# A minibinder against a bacterial DapH/DapD/GlmU-related protein

The target was a DapH/DapD/GlmU-related protein from bacteria.

Target sequence: MYAPRLRQITIGNNTLLGPNVSMYSANHSLDAAERIAGALIPEPITIGNRVWIGGGSTILSGVTIGDDTVIGAGSVVTHDIPSGVVAAGNPCRVLRKITDKDKVGFPV

Starting binder sequence: SREQRAFIAELIRQLREMGISERDIAAIVRQVRAHLDRYGLGGPPFAVRTGNVLMIVDSREDPAAQ

A model of the two together, with the target as the first chain:
């Protein structure tokens, strides 16, 4: 019997993805018996508006990345990341808030 | 086909449970119907898009349901 199995990824407006960004929209159970039985847990990814995800990063299932956030290249994002921050690493951690001091004076 | 109609009916039910708007459901269903008309059921997963949503649709049989 064919029934749909669906996985959802939402990417907001004006969001930039570097090259080779991987997104995992489903997971397996940590329980071995459930995993062997083929259990697949769809966990949607939501990426906000005006996000910049550095190249080579991996976004795990179920993660929400807030608006205006920058993810450093090569990061592994295992948890939700709030809006308006710089985050990086494996596991990805918030490093600091983005403020007006980060402006370089490009005309907007 | 009867199998495709059943697949589409279940697709609509699942999209409603996910909270997808009726307008987006219609757009997703249209794309899925076009894919199934051309390629049939059981092929590799494929993506459909409406607005900011990317929906990955897998029409292969679930091994766990065996």

All structures and binding outcomes here came from computational prediction, and none was measured in the laboratory.

## The binder's first helix and second strand

After F7R+L54S, the binder was predicted to hold the target far more loosely than the reference, meaning the best design so far, here the starting one. In the binder's first helix, F7 had lain against target Y2, A3 and P4. In its second strand, L54 had packed against target I9 and shared a backbone hydrogen bond with it. The mutant could not be placed reliably on the target. Both replacements made a hydrophobic side chain polar, and either may have been responsible.

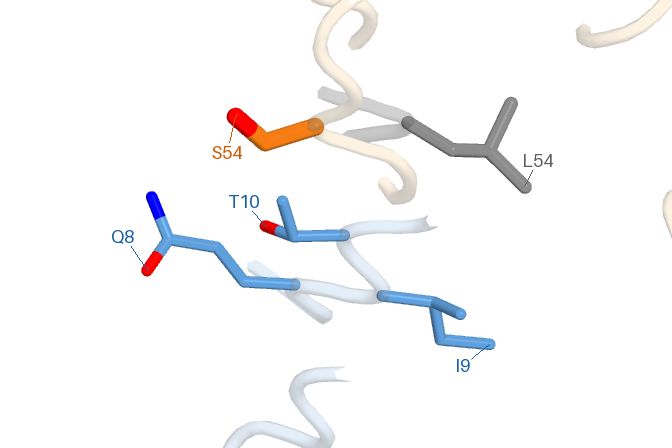
L54S beside target Q8, I9 and T10, with the old side chain gray, the new one orange and target residues blue. Throughout, dashed lines are the polar contacts of just the one model drawn; only those that persist from model to model count as bonds in the text.

The mutant L15I+I56V gave a loss of predicted affinity, and its position on the target was uncertain. Binder L15 had rested on target L6, while binder I56 had met target R7 through both packing and a backbone hydrogen bond. These replacements kept the hydrophobic character but moved a branch or removed a carbon, suggesting that shape mattered at one or both sites.

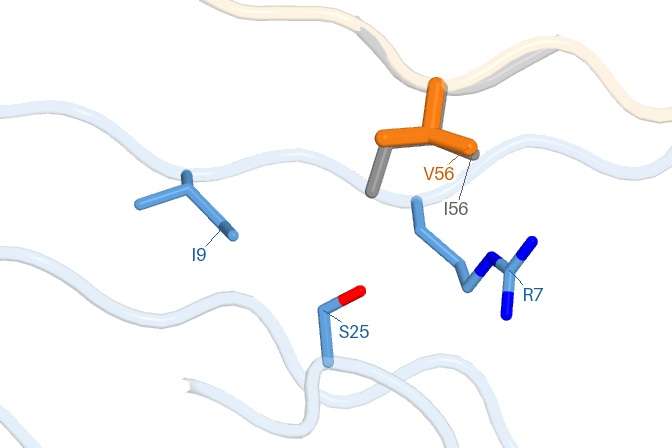
I56V with target R7, I9 and S25.

L15Y+D58Y seemed to diminish predicted affinity sharply. Binder D58 had formed a salt bridge with target R5, alongside packing and backbone pairing. Tyrosine there removed the negative charge, while tyrosine at 15 put a bulky ring where leucine had fitted against target L6. No dependable model of the complex emerged to distinguish these possible costs.

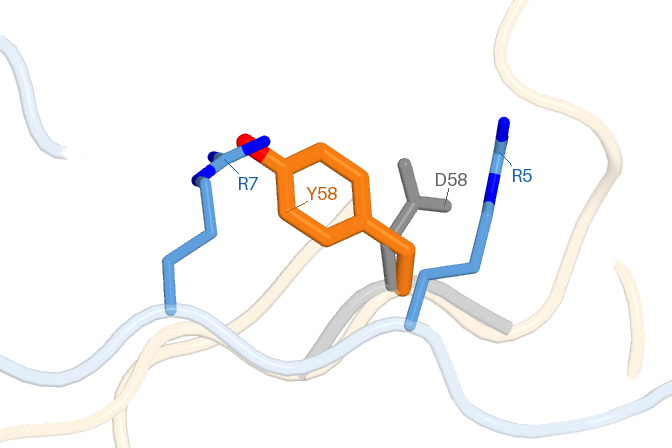
D58Y with target R5 and R7, the mutant laid onto the earlier design's pose.

With I56T alone, the modelled grip was looser than that of the reference, and the arrangement of the complex was unclear. Threonine keeps the beta branching that suits a strand, but is smaller and more polar than isoleucine. Target R7, although charged at its tip, has a hydrocarbon stem, which isoleucine probably covered better.

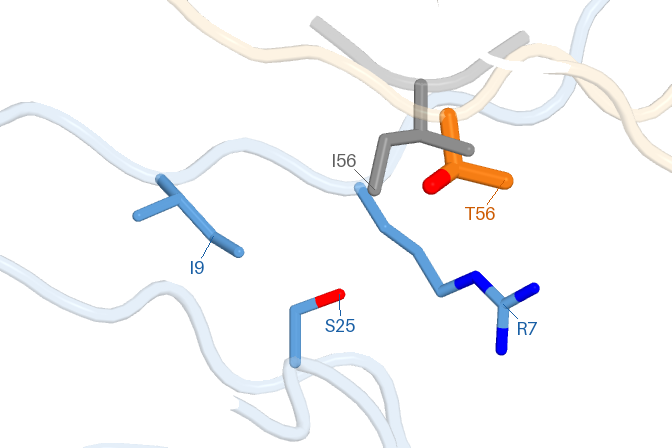
I56T with target R7, I9 and S25.

For Q14M+A64V, predicted affinity fell. The amide of binder Q14 had hydrogen-bonded to the backbone of target P4, a bond methionine cannot reproduce. A64, in the binder's tail, had touched target G38, where valine would need more room. Either explanation was plausible, but the mutant had no well-defined placement against which to check them.

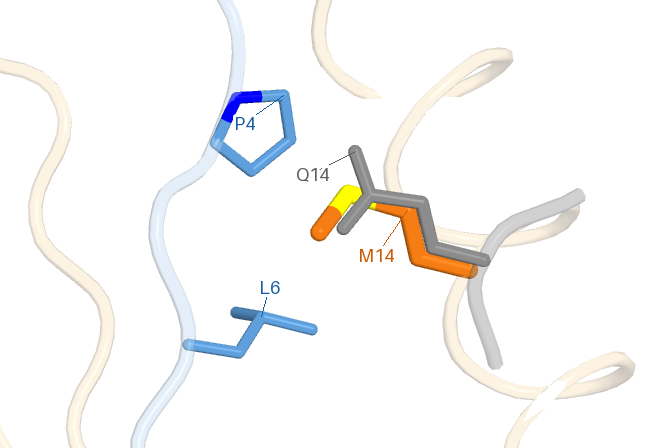
Q14M with target P4 and L6.

## Around the target's N-terminus

E3F+R60V appeared to enhance affinity in the prediction, and the mutant became the reference. In the binder's helix, E3 had lain against target Y2, whereas F3 lay against target M1. In the strand, R60 had placed a positive charge near the equally positive target R5. V60 instead packed on R5 and made a backbone hydrogen bond with target A3.

Further contacts appeared between binder M18 and target L6, binder S59 and target Y2, and the backbones of binder D62 and target M1. Relief of charge repulsion may have let the strand pair further along the target, although the new aromatic contact could also have contributed.

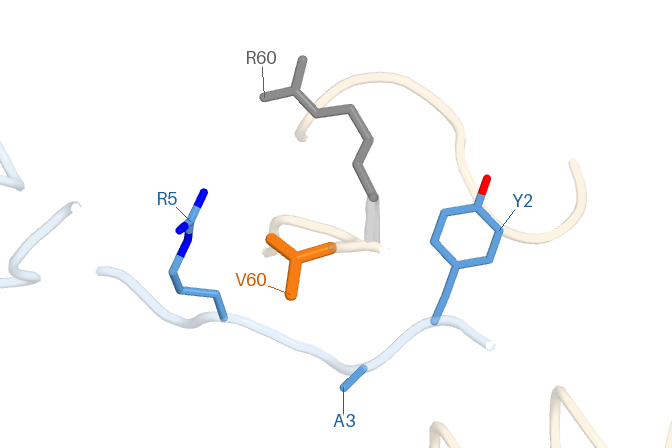
R60V with target Y2, A3 and R5, the old binder laid onto the new pose.

After F3W+L41M, the binder was expected to hold on about as tightly as the reference, which was retained. Binder W3 covered target M1 as F3 had, and M41, in a binder loop, took over the contact of L41 with target Y2. These sites seemed to tolerate a change of hydrophobic shape, at least in this combination.

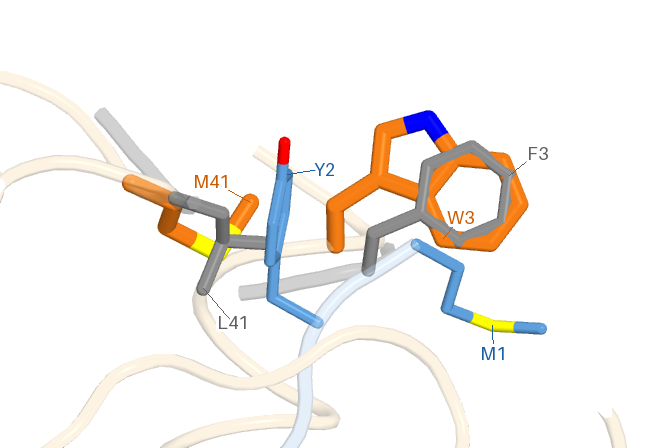
F3W and L41M with target M1 and Y2.

The mutant L11Y+V60A showed a large loss of predicted affinity and could not be positioned with confidence. Binder L11 had spanned target P4 and L6, where tyrosine may have been too bulky. Alanine at 60 could in principle keep the backbone bond to target A3, but it offered less surface to target R5 and favors strands less than valine does.

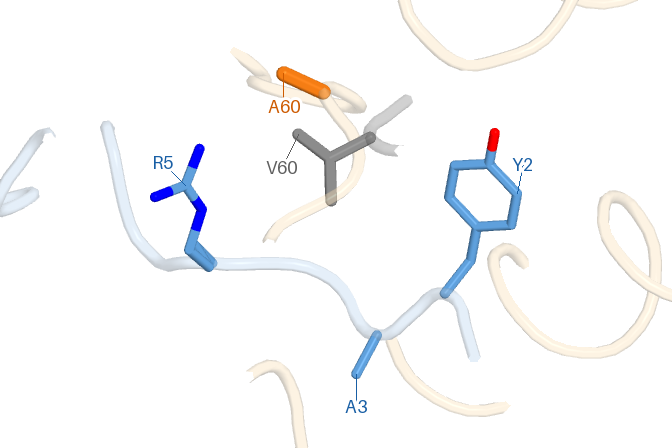
V60A with target Y2, A3 and R5.

F7D+V57S seemed to weaken modelled binding greatly, leaving the structure of the complex in doubt. Aspartate put a charge in place of the ring that had covered target Y2, A3 and P4. Serine removed the hydrophobic side chain that binder V57 had set against target L6. Burying polar groups without partners is costly, which could have applied at either site.

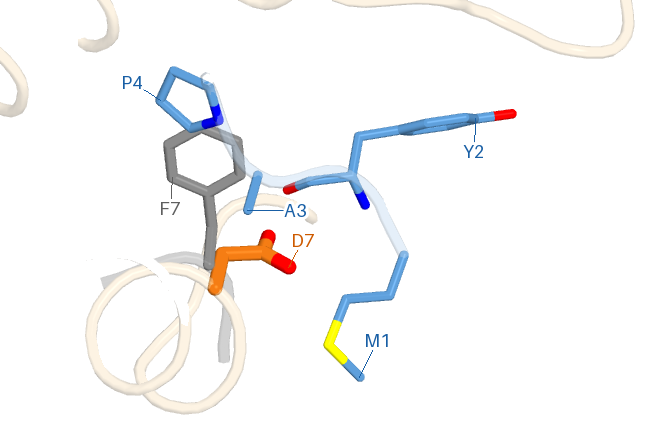
F7D with target M1, Y2, A3 and P4.

With E10K, predicted binding was about as tight as before, and the reference stayed. Binder K10 packed against target P4 just as E10 had, although the contact between binder S59 and target Y2 disappeared. Since reversing the charge mattered so little, this helix position probably touched the proline through the hydrocarbon portion that both side chains share.

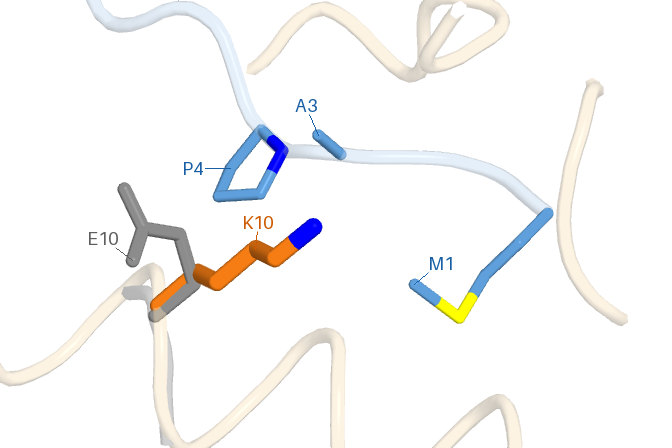
E10K with target M1, A3 and P4.

## The helix face and its neighboring strand

For Q14F+M18L, predicted affinity dropped steeply, and no trustworthy placement was found. Binder Q14 had both touched target P4 and hydrogen-bonded to its backbone, while binder M18 had reached target L6 and Q8. Phenylalanine, like methionine earlier, lacked the amide for that bond. Leucine also has less reach than methionine, so the loss could not be assigned to position 14 alone.

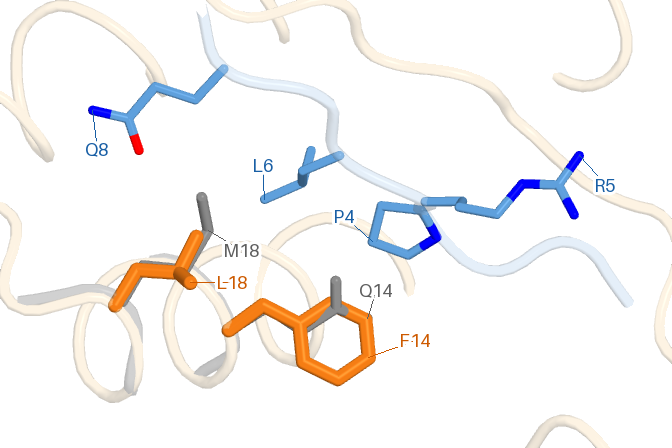
Q14F and M18L with target P4, R5, L6 and Q8, the mutant laid onto the earlier design's pose.

F7L+E61P appeared to cut predicted affinity severely. Leucine kept binder position 7 hydrophobic but gave up the broad ring facing target Y2, A3 and P4. Binder E61 had leaned on target Y2 from the end of the strand, where proline would restrict the backbone and remove an amide hydrogen. The model was too uncertain to show whether packing or strand geometry had suffered.

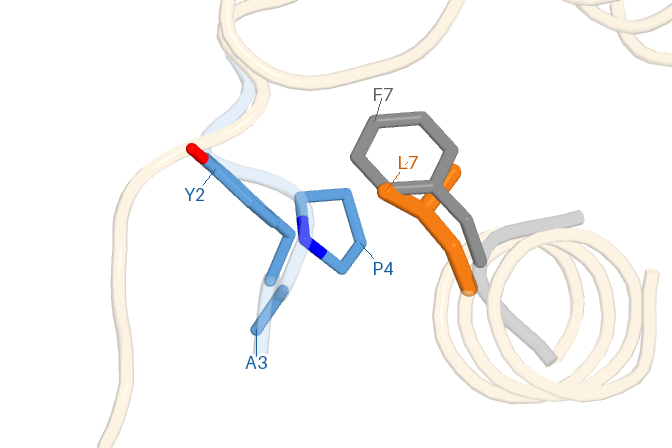
F7L with target Y2, A3 and P4.

After Q14S+V53Y, the binder was predicted to grip more loosely than the reference. Binder S14 lost the hydrogen bond and packing with target P4 and only grazed target L6. In the strand, Y53 kept the contact of V53 with target Q8 and extended to target T10. Elsewhere, binder D58 lost its packing and salt bridge with target R5. The added contact apparently did not offset these losses, though neither replacement was tested alone.

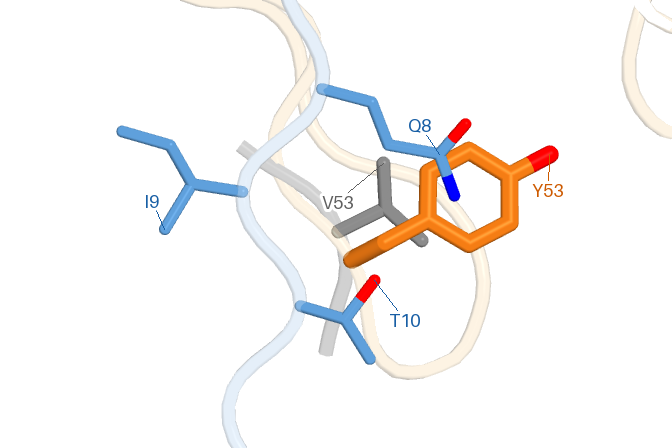
V53Y with target Q8, I9 and T10.

## The strand opposite target R7, I9 and I11

The single replacement I56R gave a large loss of predicted affinity, with no reliable bound arrangement. It put a positive charge where binder I56 had packed against target R7, so repulsion was a likely contributor. The earlier loss with uncharged threonine suggested that giving up isoleucine's hydrophobic bulk also carried a cost.

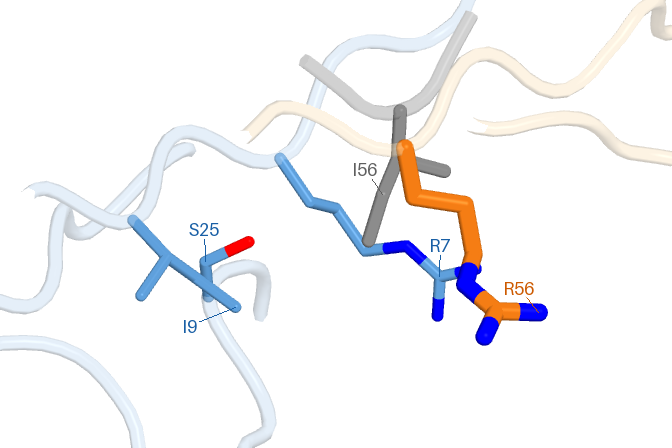
I56R with target R7, I9 and S25.

L54F seemed to enhance predicted affinity, and this mutant became the reference. In the preceding reference, binder L54 had contributed only its backbone hydrogen bond with target I9. F54 kept that bond and also packed against target I11. Because this was the sole replacement, the gain belonged to it, most likely through the larger ring reaching additional hydrophobic surface.

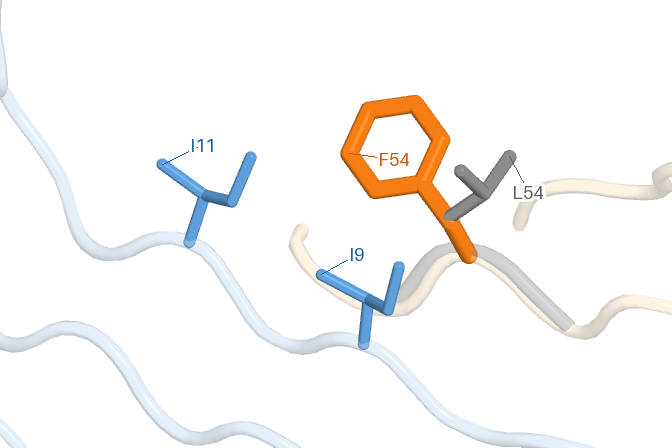
L54F with target I9 and I11.

With F7H+I56M, the expected hold was far looser than that of the reference, and the binder's placement was unresolved. Histidine offered target Y2, A3 and P4 a smaller, more polar ring. Methionine offered target R7 a flexible chain without isoleucine's beta branch. Both positions had figured in earlier losses, and either could have accounted for this one.

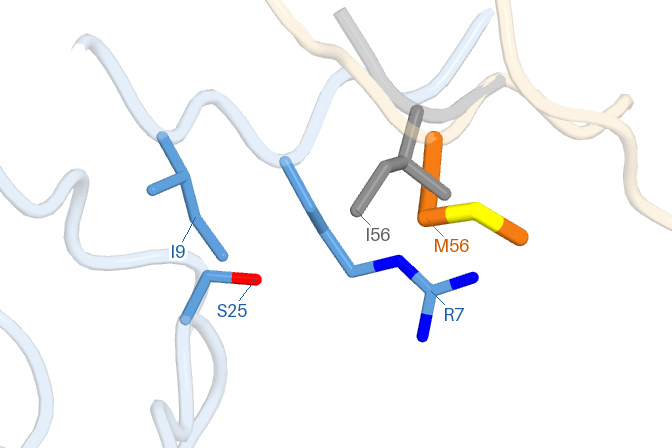
I56M with target R7, I9 and S25.

## The target's arginine pair and the binder's tail

The mutant I20F+D58E gained predicted affinity and was carried forward as the reference. Binder D58 by then formed salt bridges with both target R5 and R7. E58 kept these, along with the packing and backbone bond to R5. In a binder loop, F20 only brushed target Q8, as I20 had, and binder M18 lost its contact with target L6. The contacts did not explain the gain or show which replacement produced it.

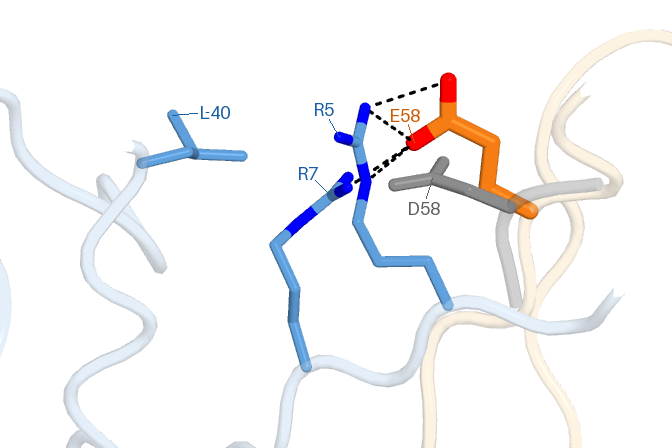
D58E with target R5, R7 and L40.

L15V+E58M appeared to diminish affinity in the model. Binder M58 preserved the backbone bond and packing with target R5 but lost the salt bridges to R5 and R7. The shorter V15 scarcely reached target L6, against which binder L15 had rested. Lost charge pairing and thinner hydrophobic packing were both reasonable explanations.

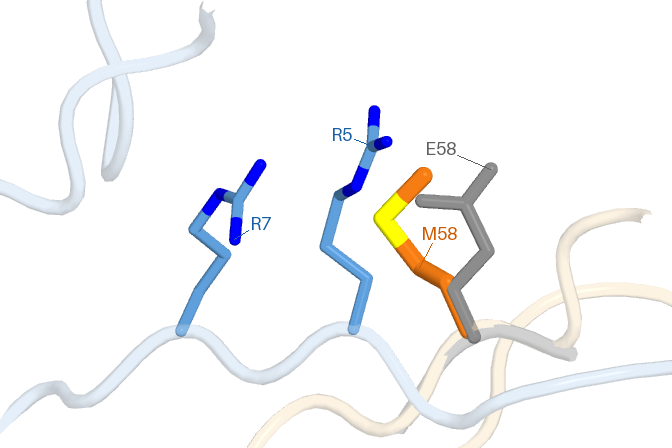
E58M with target R5 and R7.

After A65L, the binder was predicted to hold on about as tightly as the reference, so the replacement was not kept. Both alanine and leucine at this tail position touched target M1. The larger side chain found no new partner, which probably explained the lack of benefit.

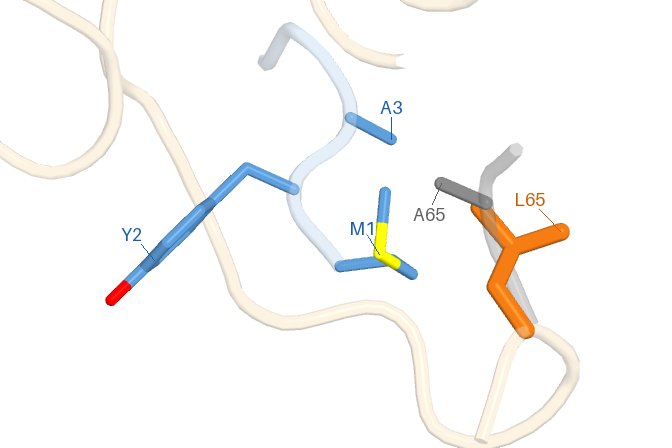
A65L with target M1, Y2 and A3.

## The interface as a whole

The best design carried E3F+I20F+L54F+D58E+R60V. Its predicted binding was far stronger than that of the starting binder, and its interface was modelled with confidence.

Final binder sequence: SRFQRAFIAELIRQLREMGFSERDIAAIVRQVRAHLDRYGLGGPPFAVRTGNVFMIVESVEDPAAQ

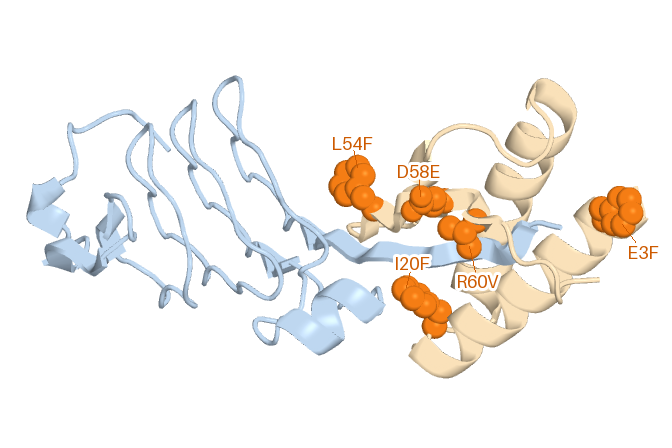
The final complex, with the target pale blue, the binder pale orange and side chains that differ from the start as orange spheres.

The predictions favored a binder that paired a strand with the target's N-terminal stretch and laid a helix alongside it. Backbone hydrogen bonds joined binder positions 52, 54, 56, 58, 60 and 62 to target I11, I9, R7, R5, A3 and M1, respectively. The best-supported side chains were phenylalanine at 54, reaching target I11, and isoleucine at 56, against target R7. Evidence from paired replacements also favored an acidic residue at 58, facing target R5 and R7, and valine at 60.

On the helix side, again judging from paired replacements, the predictions favored keeping F7 over target Y2, A3 and P4, and L11 and L15, together with strand residue V57, around target L6. Binder Q14 supplied an amide for the backbone of target P4. Binder positions 3, 10, 41 and 65 tolerated some variation, with an aromatic ring at 3 suiting target M1.

The changes to avoid, on this computed evidence, were positive charges facing the target's arginines, smaller or more polar residues at the central hydrophobic contacts, bulky rings at binder positions 11, 14 and 15, and possibly proline in the pairing strand.